Substitutions in a minibinder against L-threonylcarbamoyladenylate synthase

The binder covers a surface of Bacteroidota L-threonylcarbamoyladenylate synthase made mostly of loops, with a little helix and strand, where aliphatic side chains lie among asparagines. All structures and binding changes described here are a computational model's predictions, not observations.

Target sequence: MKNFENDITNSINVLQQGGIILYPTDTIWGIGCDATNASAIKKIYHLKNREEKKSMIILLAREGDIKNYVLNPSKKIIDYTAQQTKPTTAIFQNAINLPAELINSDGSIAIRIVKDEFCQMLLKRLQGPLVSTSANISGDASPQNFKVISTKIKNGVDYIVQHRQDDLQIFQPSSIIKLNDREEIEKIR

Starting binder, 63 residues: RLTAEEVFSKIIQATKRVLARRPSPEAMRLFREGRRSYLEYARTGDERHYRRMEEVYRALERL

Modelled complex:
Amino acid sequence: MKNFENDITNSINVLQQGGIILYPTDTIWGIGCDATNASAIKKIYHLKNREEKKSMIILLAREGDIKNYVLNPSKKIIDYTAQQTKPTTAIFQNAINLPAELINSDGSIAIRIVKDEFCQMLLKRLQGPLVSTSANISGDASPQNFKVISTKIKNGVDYIVQHRQDDLQIFQPSSIIKLNDREEIEKIR
Amino acid sequence: RLTAEEVFSKIIQATKRVLARRPSPEAMRLFREGRRSYLEYARTGDERHYRRMEEVYRALERL
């Protein structure tokens, strides 16, 4: 449990300076930055060769934080995602307090409340939203674990979290849901 | 003058003030228009979108 205290300290230093990190989550490994820093967001897009229209998600520690980044968030979505046992990303309308680079053209933003201990401590220390995107060059398969992450990604970030690098468990991306126009939960993935 | 981000922040706060009093479909409609204008200004730099944000803010202040 305490084995990642140095990772938290180093990650926070990098994030606060506008850098990007490679880190484990409750799903696959991700590339992240402070989600309020537009310049850091652009660094991730460039590293991944990712088109800026393909939005990235933000991670939050608590459901109660969603209202800081979404105007009048749907209670139905919040309650639905809180009841899921598997990692679930929800798309919310009416994003606020985030750089335009993260907000979809329809005004939406994808959010996951991340459950693992490392991300929880990282987010509580950051006291803000964290970008998460899969740790691969756009077009390549999402890496199942740290070992298969490409050297280009590993060399392109400012800090690589040491916690769980030797974890060979195969991880899957989160499911994705939204409310459709009829106010019904719709599974995207 | 204020940045587009600062104007949009004012739009957000004005919308919250209206909604704190009562539900307002008009306030939500104005908010969405302001957000759209903010995103279009960020994408294009077209001053029409910045001016539209200012109009939206003034309309919210009247509610």
């Amino acid at each position: 449990m305490k084995n990642f205290e140095n990772d938290i300290t180093n990650s926070i230093n990098v994030l606060q300076q506008g850098g990007i990190i490679l880190y484990p989550t409750d799903t696959i490994w991700g590339i992240g930055c402070d989600a309020t820093n537009a310049s850091a967001i652009k660094k991730i897009y460039h590293l991944k060769n990712r088109e800026e229209k393909k939005s990235m998600i933000i991670l939050l520690a608590r459901e109660g934080d969603i209202k800081n980044y979404v105007l009048n968030p749907s209670k139905k979505i919040i309650d639905y995602t809180a009841q899921q046992t598997k990692p679930t990303t929800a798309i919310f309308q009416n994003a606020i307090n985030l750089p335009a680079e993260l907000i979809n053209s329809d005004g939406s933003i994808a959010i996951r409340i991340v459950k693992d201990e490392f991300c929880q401590m990282l987010l509580k220390r950051l006291q803000g939203p964290l970008v998460s995107t899969s740790a691969n060059i756009s077009g390549d398969a999402s890496p199942q674990n740290f070992k298969v992450i490409s050297t280009k990604i590993k060399n392109g970030v400012d800090y690589i979290v040491q916690h769980r690098q030797d974890d060979l468990q195969i991880f899957q991306p989160s499911s994705i849901i939204k409310l459709n126009d009829r106010e019904e939960i719709e599974k995207i993935r | 003058r204020l940045t587009a981000e600062e104007v949009f922040s004012k739009i957000i706060q004005a919308t919250k003030r209206v909604l704190a009093r009562r539900p307002s479909p008009e306030a939500m409609r104005l908010f969405r228009e302001g957000r759209r204008s903010y995103l279009e200004y960020a994408r294009t730099g077209d001053e029409r979108h910045y001016r539209r944000m200012e109009e939206v803010y003034r309309a919210l202040e009247r509610l």

In the binder's first helix, I12 rests on target I96 and K16 on target L71. In its second helix, M28 meets L71, and F31 lies against L71, N94 and I96. Further along, binder R35 hydrogen-bonds to target N94 and lies over G107, while binder Y38 and L39 cover A100, with L39 also reaching I103. Every substitution is in the binder, and each mutant is made from and compared with the incumbent, the best design so far.

1. L19K/A42L/R43N changes three peripheral residues, which graze target N72, A100 and S105 respectively. What the combination does is sharply reduce predicted binding. The model cannot place the mutant reliably. Such light contacts do not explain the loss, and no single substitution can be blamed.

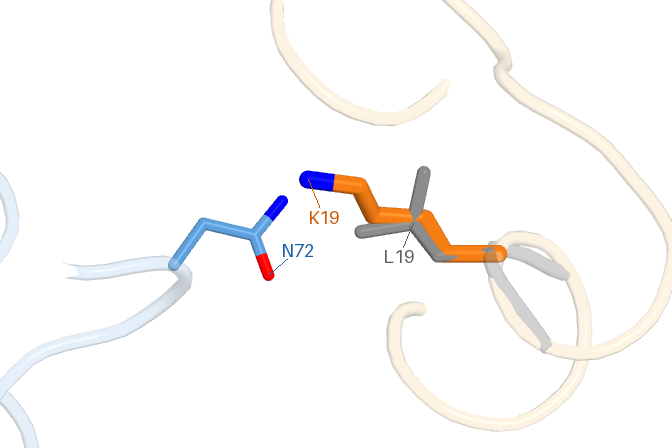
L19K is overlaid on the incumbent's pose near target N72, with the old side chain gray, the new one orange and target residues blue, as in all close-ups. Here and below, any dashes link polar atoms that lie close in one sampled model; the text follows the consensus of the predictions, so the two can differ.

2. F8V/K16G/R43Q replaces K16, which leans on target L71, and two residues that only brush target A95 and S105. With these in place, the binder is predicted to underperform the incumbent badly. No convincing complex emerges. Glycine removes the side chain that met L71 and tends to destabilize helices, making it a plausible but unproven cause.

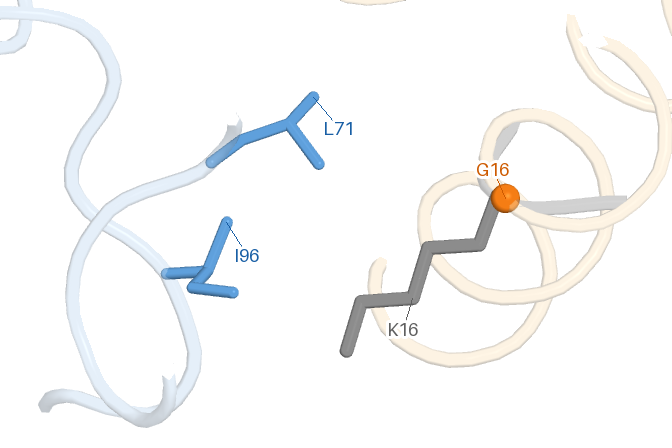
K16G is overlaid on the incumbent's pose beside target L71 and I96.

3. F31I removes the ring that spans target L71, N94 and I96. The mutant's affinity is estimated to be far lower than the incumbent's. Its position on the target becomes uncertain. A shorter, β-branched side chain probably cannot bridge these residues as the broad phenyl ring does.

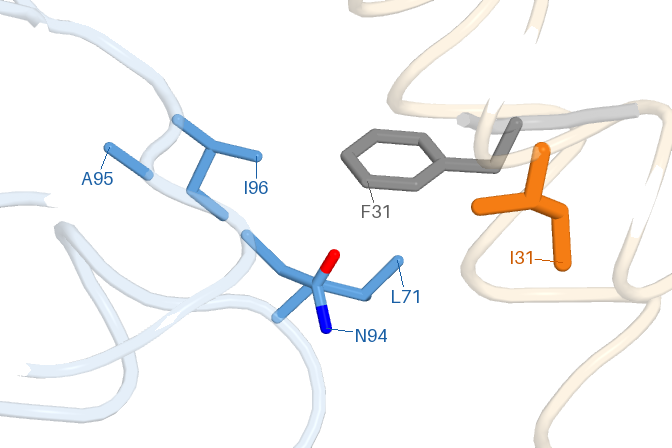
F31I is overlaid on the incumbent's pose among target L71, N94, A95 and I96.

4. F8W enlarges a first-helix aromatic residue that just reaches target A95. The substitution boosts predicted binding, and the mutant becomes the incumbent. Tryptophan touches A95 just as lightly, so the contacts do not account for the gain.

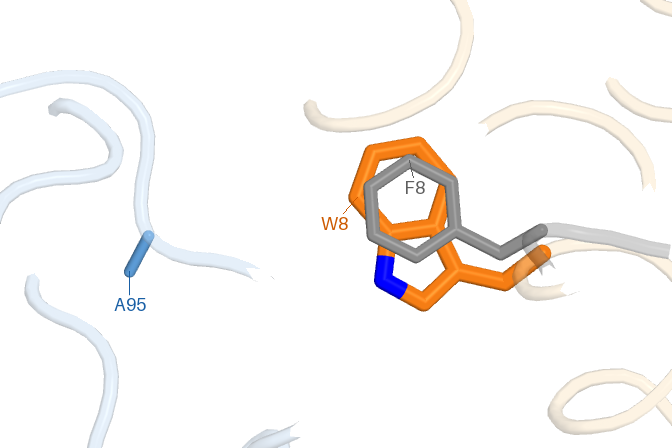
F8W is shown beside target A95.

5. T3S trims a methyl group from a residue in the binder's N-terminal loop that has no lasting contact with the target. With serine in place, the binder roughly matches the incumbent in the model, and T3 is kept. Serine also stays clear of the target, which probably explains the indifference.

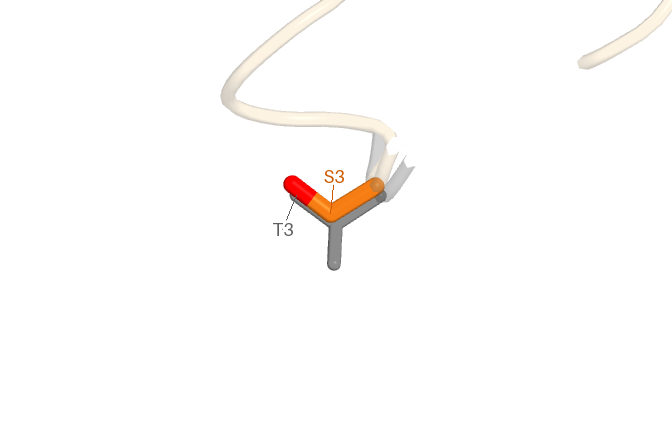
T3S is shown, with no target residue near enough to draw.

6. M28F puts a ring in place of the methionine lying against target L71. The estimated affinity falls far below the incumbent's. No dependable binding arrangement is found. Both residues are hydrophobic, so shape is the likely difficulty: methionine can bend around a leucine where a rigid ring may not fit.

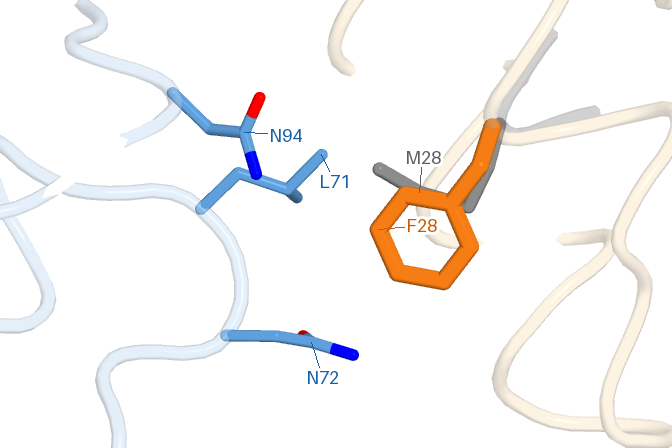
M28F is shown with target L71, N72 and N94.

7. L19F/R35E/L39E alters both helices. In the incumbent, L19 skims target L71 and N72, R35 lies over G107 and hydrogen-bonds to N94 and the D106 backbone, and L39 covers A100 and I103. Together the substitutions greatly reduce predicted binding. The mutant has no trustworthy placement. The glutamates bring negative charge toward nonpolar surface and the acidic D106, a likely penalty, although L19F may contribute.

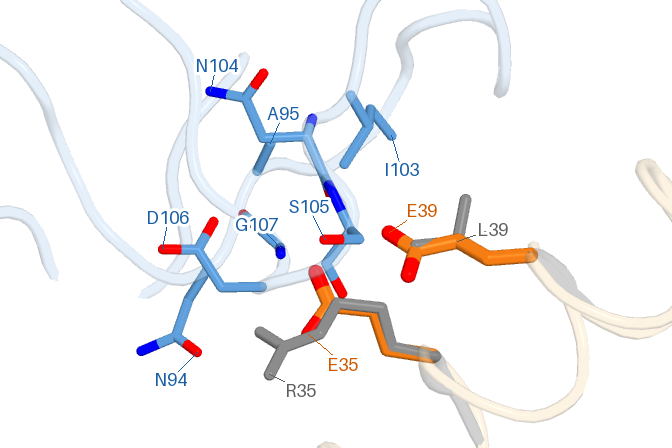
R35E and L39E are overlaid on the incumbent's pose near target N94, I103, D106 and G107.

8. R35I/Y38F/L39K replaces the same hydrogen-bonding arginine, along with the tyrosine on target A100 and the leucine on A100 and I103. With this set in place, the binder is predicted to outperform the incumbent, and all three substitutions are carried forward. I35 gives up the hydrogen bonds but sits against N94 and G107, and F38 stays on A100. K39 hydrogen-bonds to the backbone of A100 and I103 and runs along I103, N104 and S105. The arginine's hydrogen bonds thus appear dispensable, though this mutant cannot show which substitution helps.

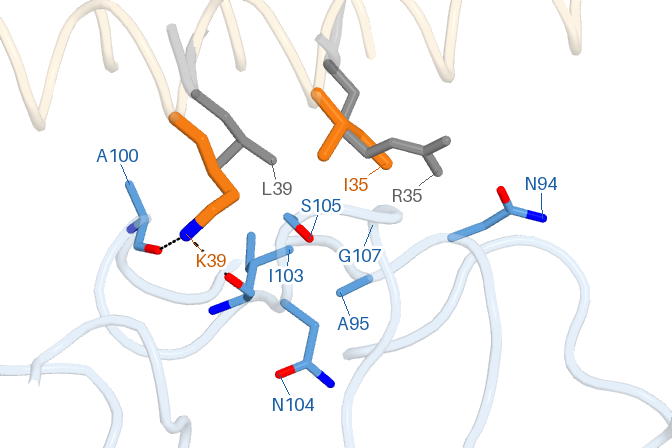
L39K and R35I are shown with target N94, A100, I103, N104, S105 and G107.

9. T15A/I35Y/K39H changes a threonine that grazes target L71, the isoleucine on N94 and G107, and the lysine bonded to the target backbone. The mutant's affinity is estimated to be far lower than the incumbent's. A15 still grazes L71, Y35 meets I103 and G107 and hydrogen-bonds to the N104 backbone, and H39 retains only S105. Binder L19 gains contact with L71 and binder M28 with N72 and N94, but F38 leaves A100. The interface seems to rearrange at the expense of the A100 end, with no one substitution demonstrably responsible.

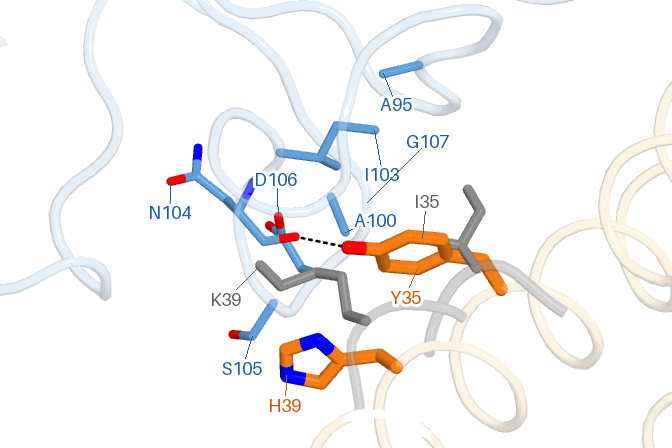
I35Y and K39H are shown near target A100, I103, N104, S105 and G107.

10. K39L restores the original leucine, replacing the lysine that bonds to the backbone of target A100 and I103 and lies along I103 to S105. The reversion greatly boosts predicted binding and gives a new incumbent. L39 nestles against A100, I103 and S105. Nonpolar packing probably serves better here than hydrogen bonds that require a charged group to shed water. The gain in mutant 8 can now be traced to R35I and Y38F, though not divided between them.

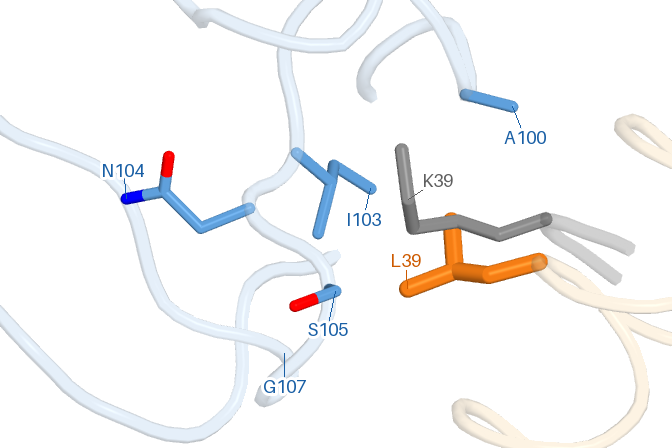
K39L is shown among target A100, I103, N104, S105 and G107.

11. L2P changes an N-terminal loop residue that makes no persistent target contact. With proline in place, the binder is expected to perform about as well as the incumbent, and L2 stays. Proline likewise remains off the target, and its backbone restriction presumably costs little outside a helix.

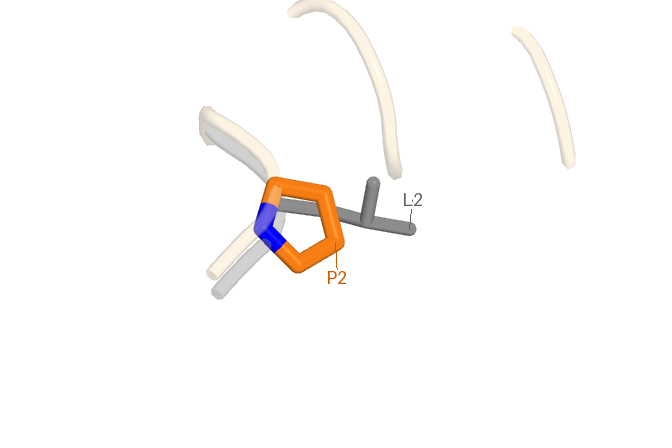
L2P is shown, with no target residue within drawing range.

12. M28N exchanges the methionine on target L71 for a short amide. Estimated affinity is far below that of the incumbent. N28 holds no stable contact, and the binder shifts on the target. Asparagine is probably too short and polar to cover L71. Taken with M28F, this suggests that the site needs both nonpolar character and flexibility.

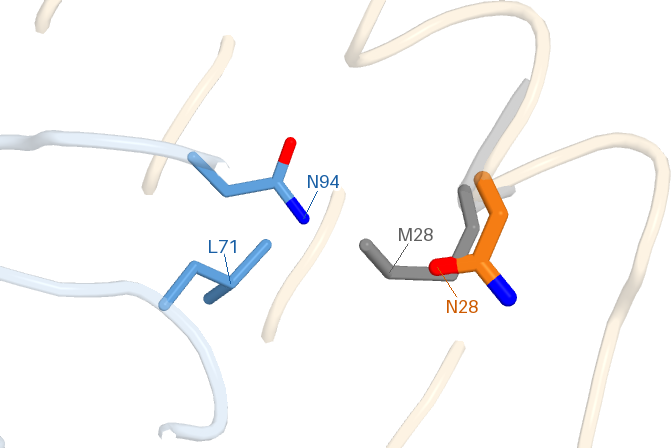
M28N is shown with target L71 and N94.

13. L19Y enlarges the first-helix leucine that skims target L71 and N72. The substitution reduces predicted binding. Y19 brushes only N72, and binder M28 loses its hold on L71. The ring may disturb the packing around L71, which would explain how a peripheral position comes to matter.

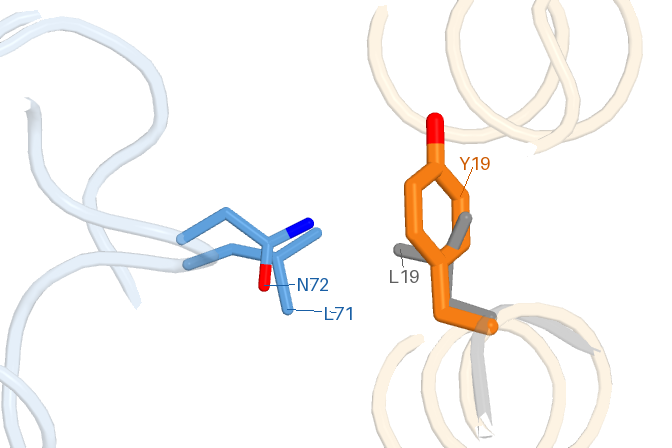
L19Y is shown beside target L71 and N72.

14. F31Y/I35Y/A42L enlarges three second-helix residues: F31 on target L71, N94 and I96, I35 on G107, and A42 at the fringe of A100. With these in place, the binder is predicted to fall far short of the incumbent. The model settles on no reliable complex. Crowding or a poorly accommodated hydroxyl could be responsible, but the effects cannot be separated.

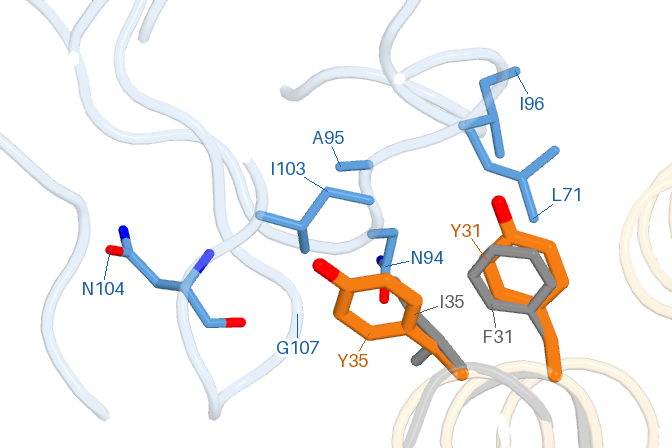
F31Y and I35Y are overlaid on the incumbent's pose near target L71, N94, I96, I103 and G107.

15. I35Y alone replaces the isoleucine over target G107. The mutant's affinity is estimated to be far lower than the incumbent's. Y35 touches I103 and G107, and binder T15 and L19 settle onto L71 and binder M28 onto N94. However, F38 loses A100, and L39 loses both A100 and I103. The ring seems to act as a wedge, tipping the binder away from that patch. F38 was also displaced in mutant 9, and I35Y may be enough to explain the losses there and in mutant 14.

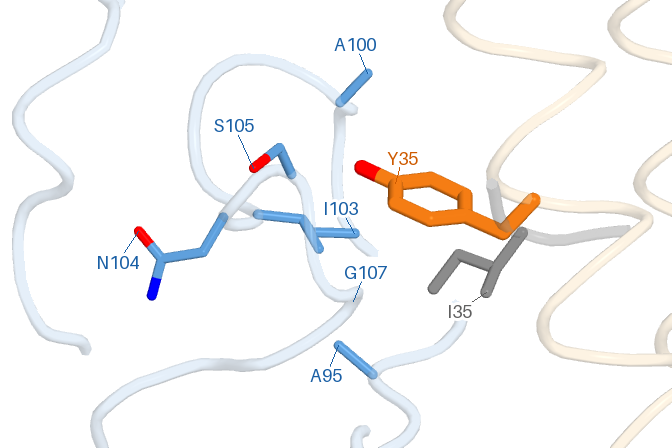
I35Y is shown near target A100, I103, N104 and G107.

16. T15Y places a large ring where threonine lightly touches target L71. The substitution sharply reduces predicted binding. The binder can no longer be positioned with confidence. A light contact need not mean spare room, and tyrosine probably crowds L71.

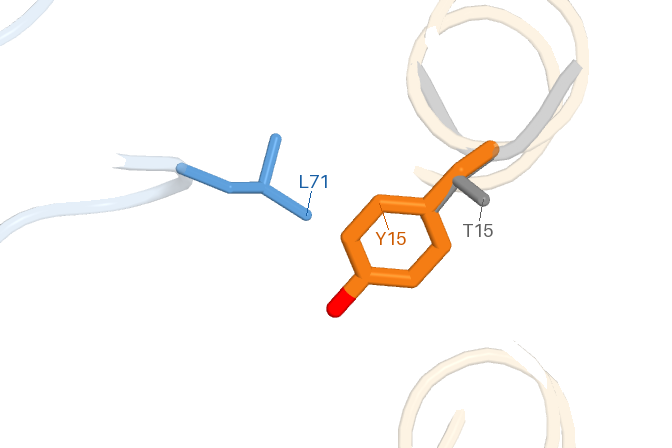
T15Y is overlaid on the incumbent's pose next to target L71.

The best design is mutant 10, which differs from the start by F8W/R35I/Y38F. It is predicted to bind far better than the starting binder, and its interface is modelled with confidence.

Final sequence: RLTAEEVWSKIIQATKRVLARRPSPEAMRLFREGIRSFLEYARTGDERHYRRMEEVYRALERL

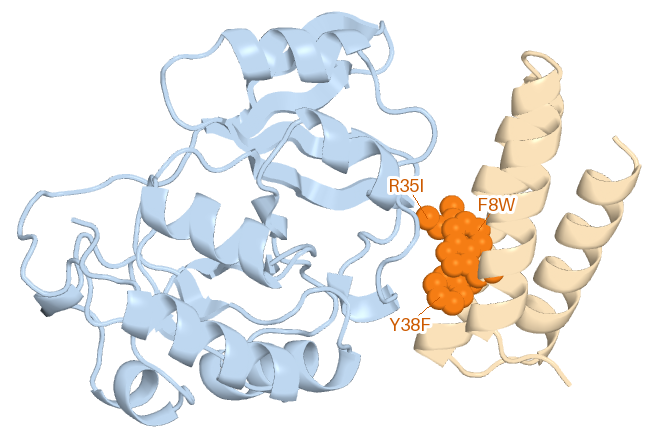
The final complex is shown with the target pale blue, the binder pale orange and the side chains that differ from the start as orange spheres.

The predictions favor a binder that covers two nonpolar patches at once. At target L71 and I96, they favor the phenyl ring of binder F31 and the flexible, nonpolar M28, supported by I12 and K16, neither of which was varied alone. At target A100 and I103, they favor leucine over lysine at binder position 39, with F38 alongside on A100. Between the patches, the compact I35 over target G107 is favored as a pair with F38. At the edge, tryptophan is preferred to phenylalanine at position 8, while the changes at positions 2 and 3 make little difference.

The predictions argue against tyrosine at binder positions 15, 19 and 35, phenylalanine or asparagine at 28, and isoleucine at 31. Glycine at 16 and glutamate at 35 and 39 are also suspect, though tested only in combinations. Above all, they disfavor gaining contacts on one patch by losing hold of the other.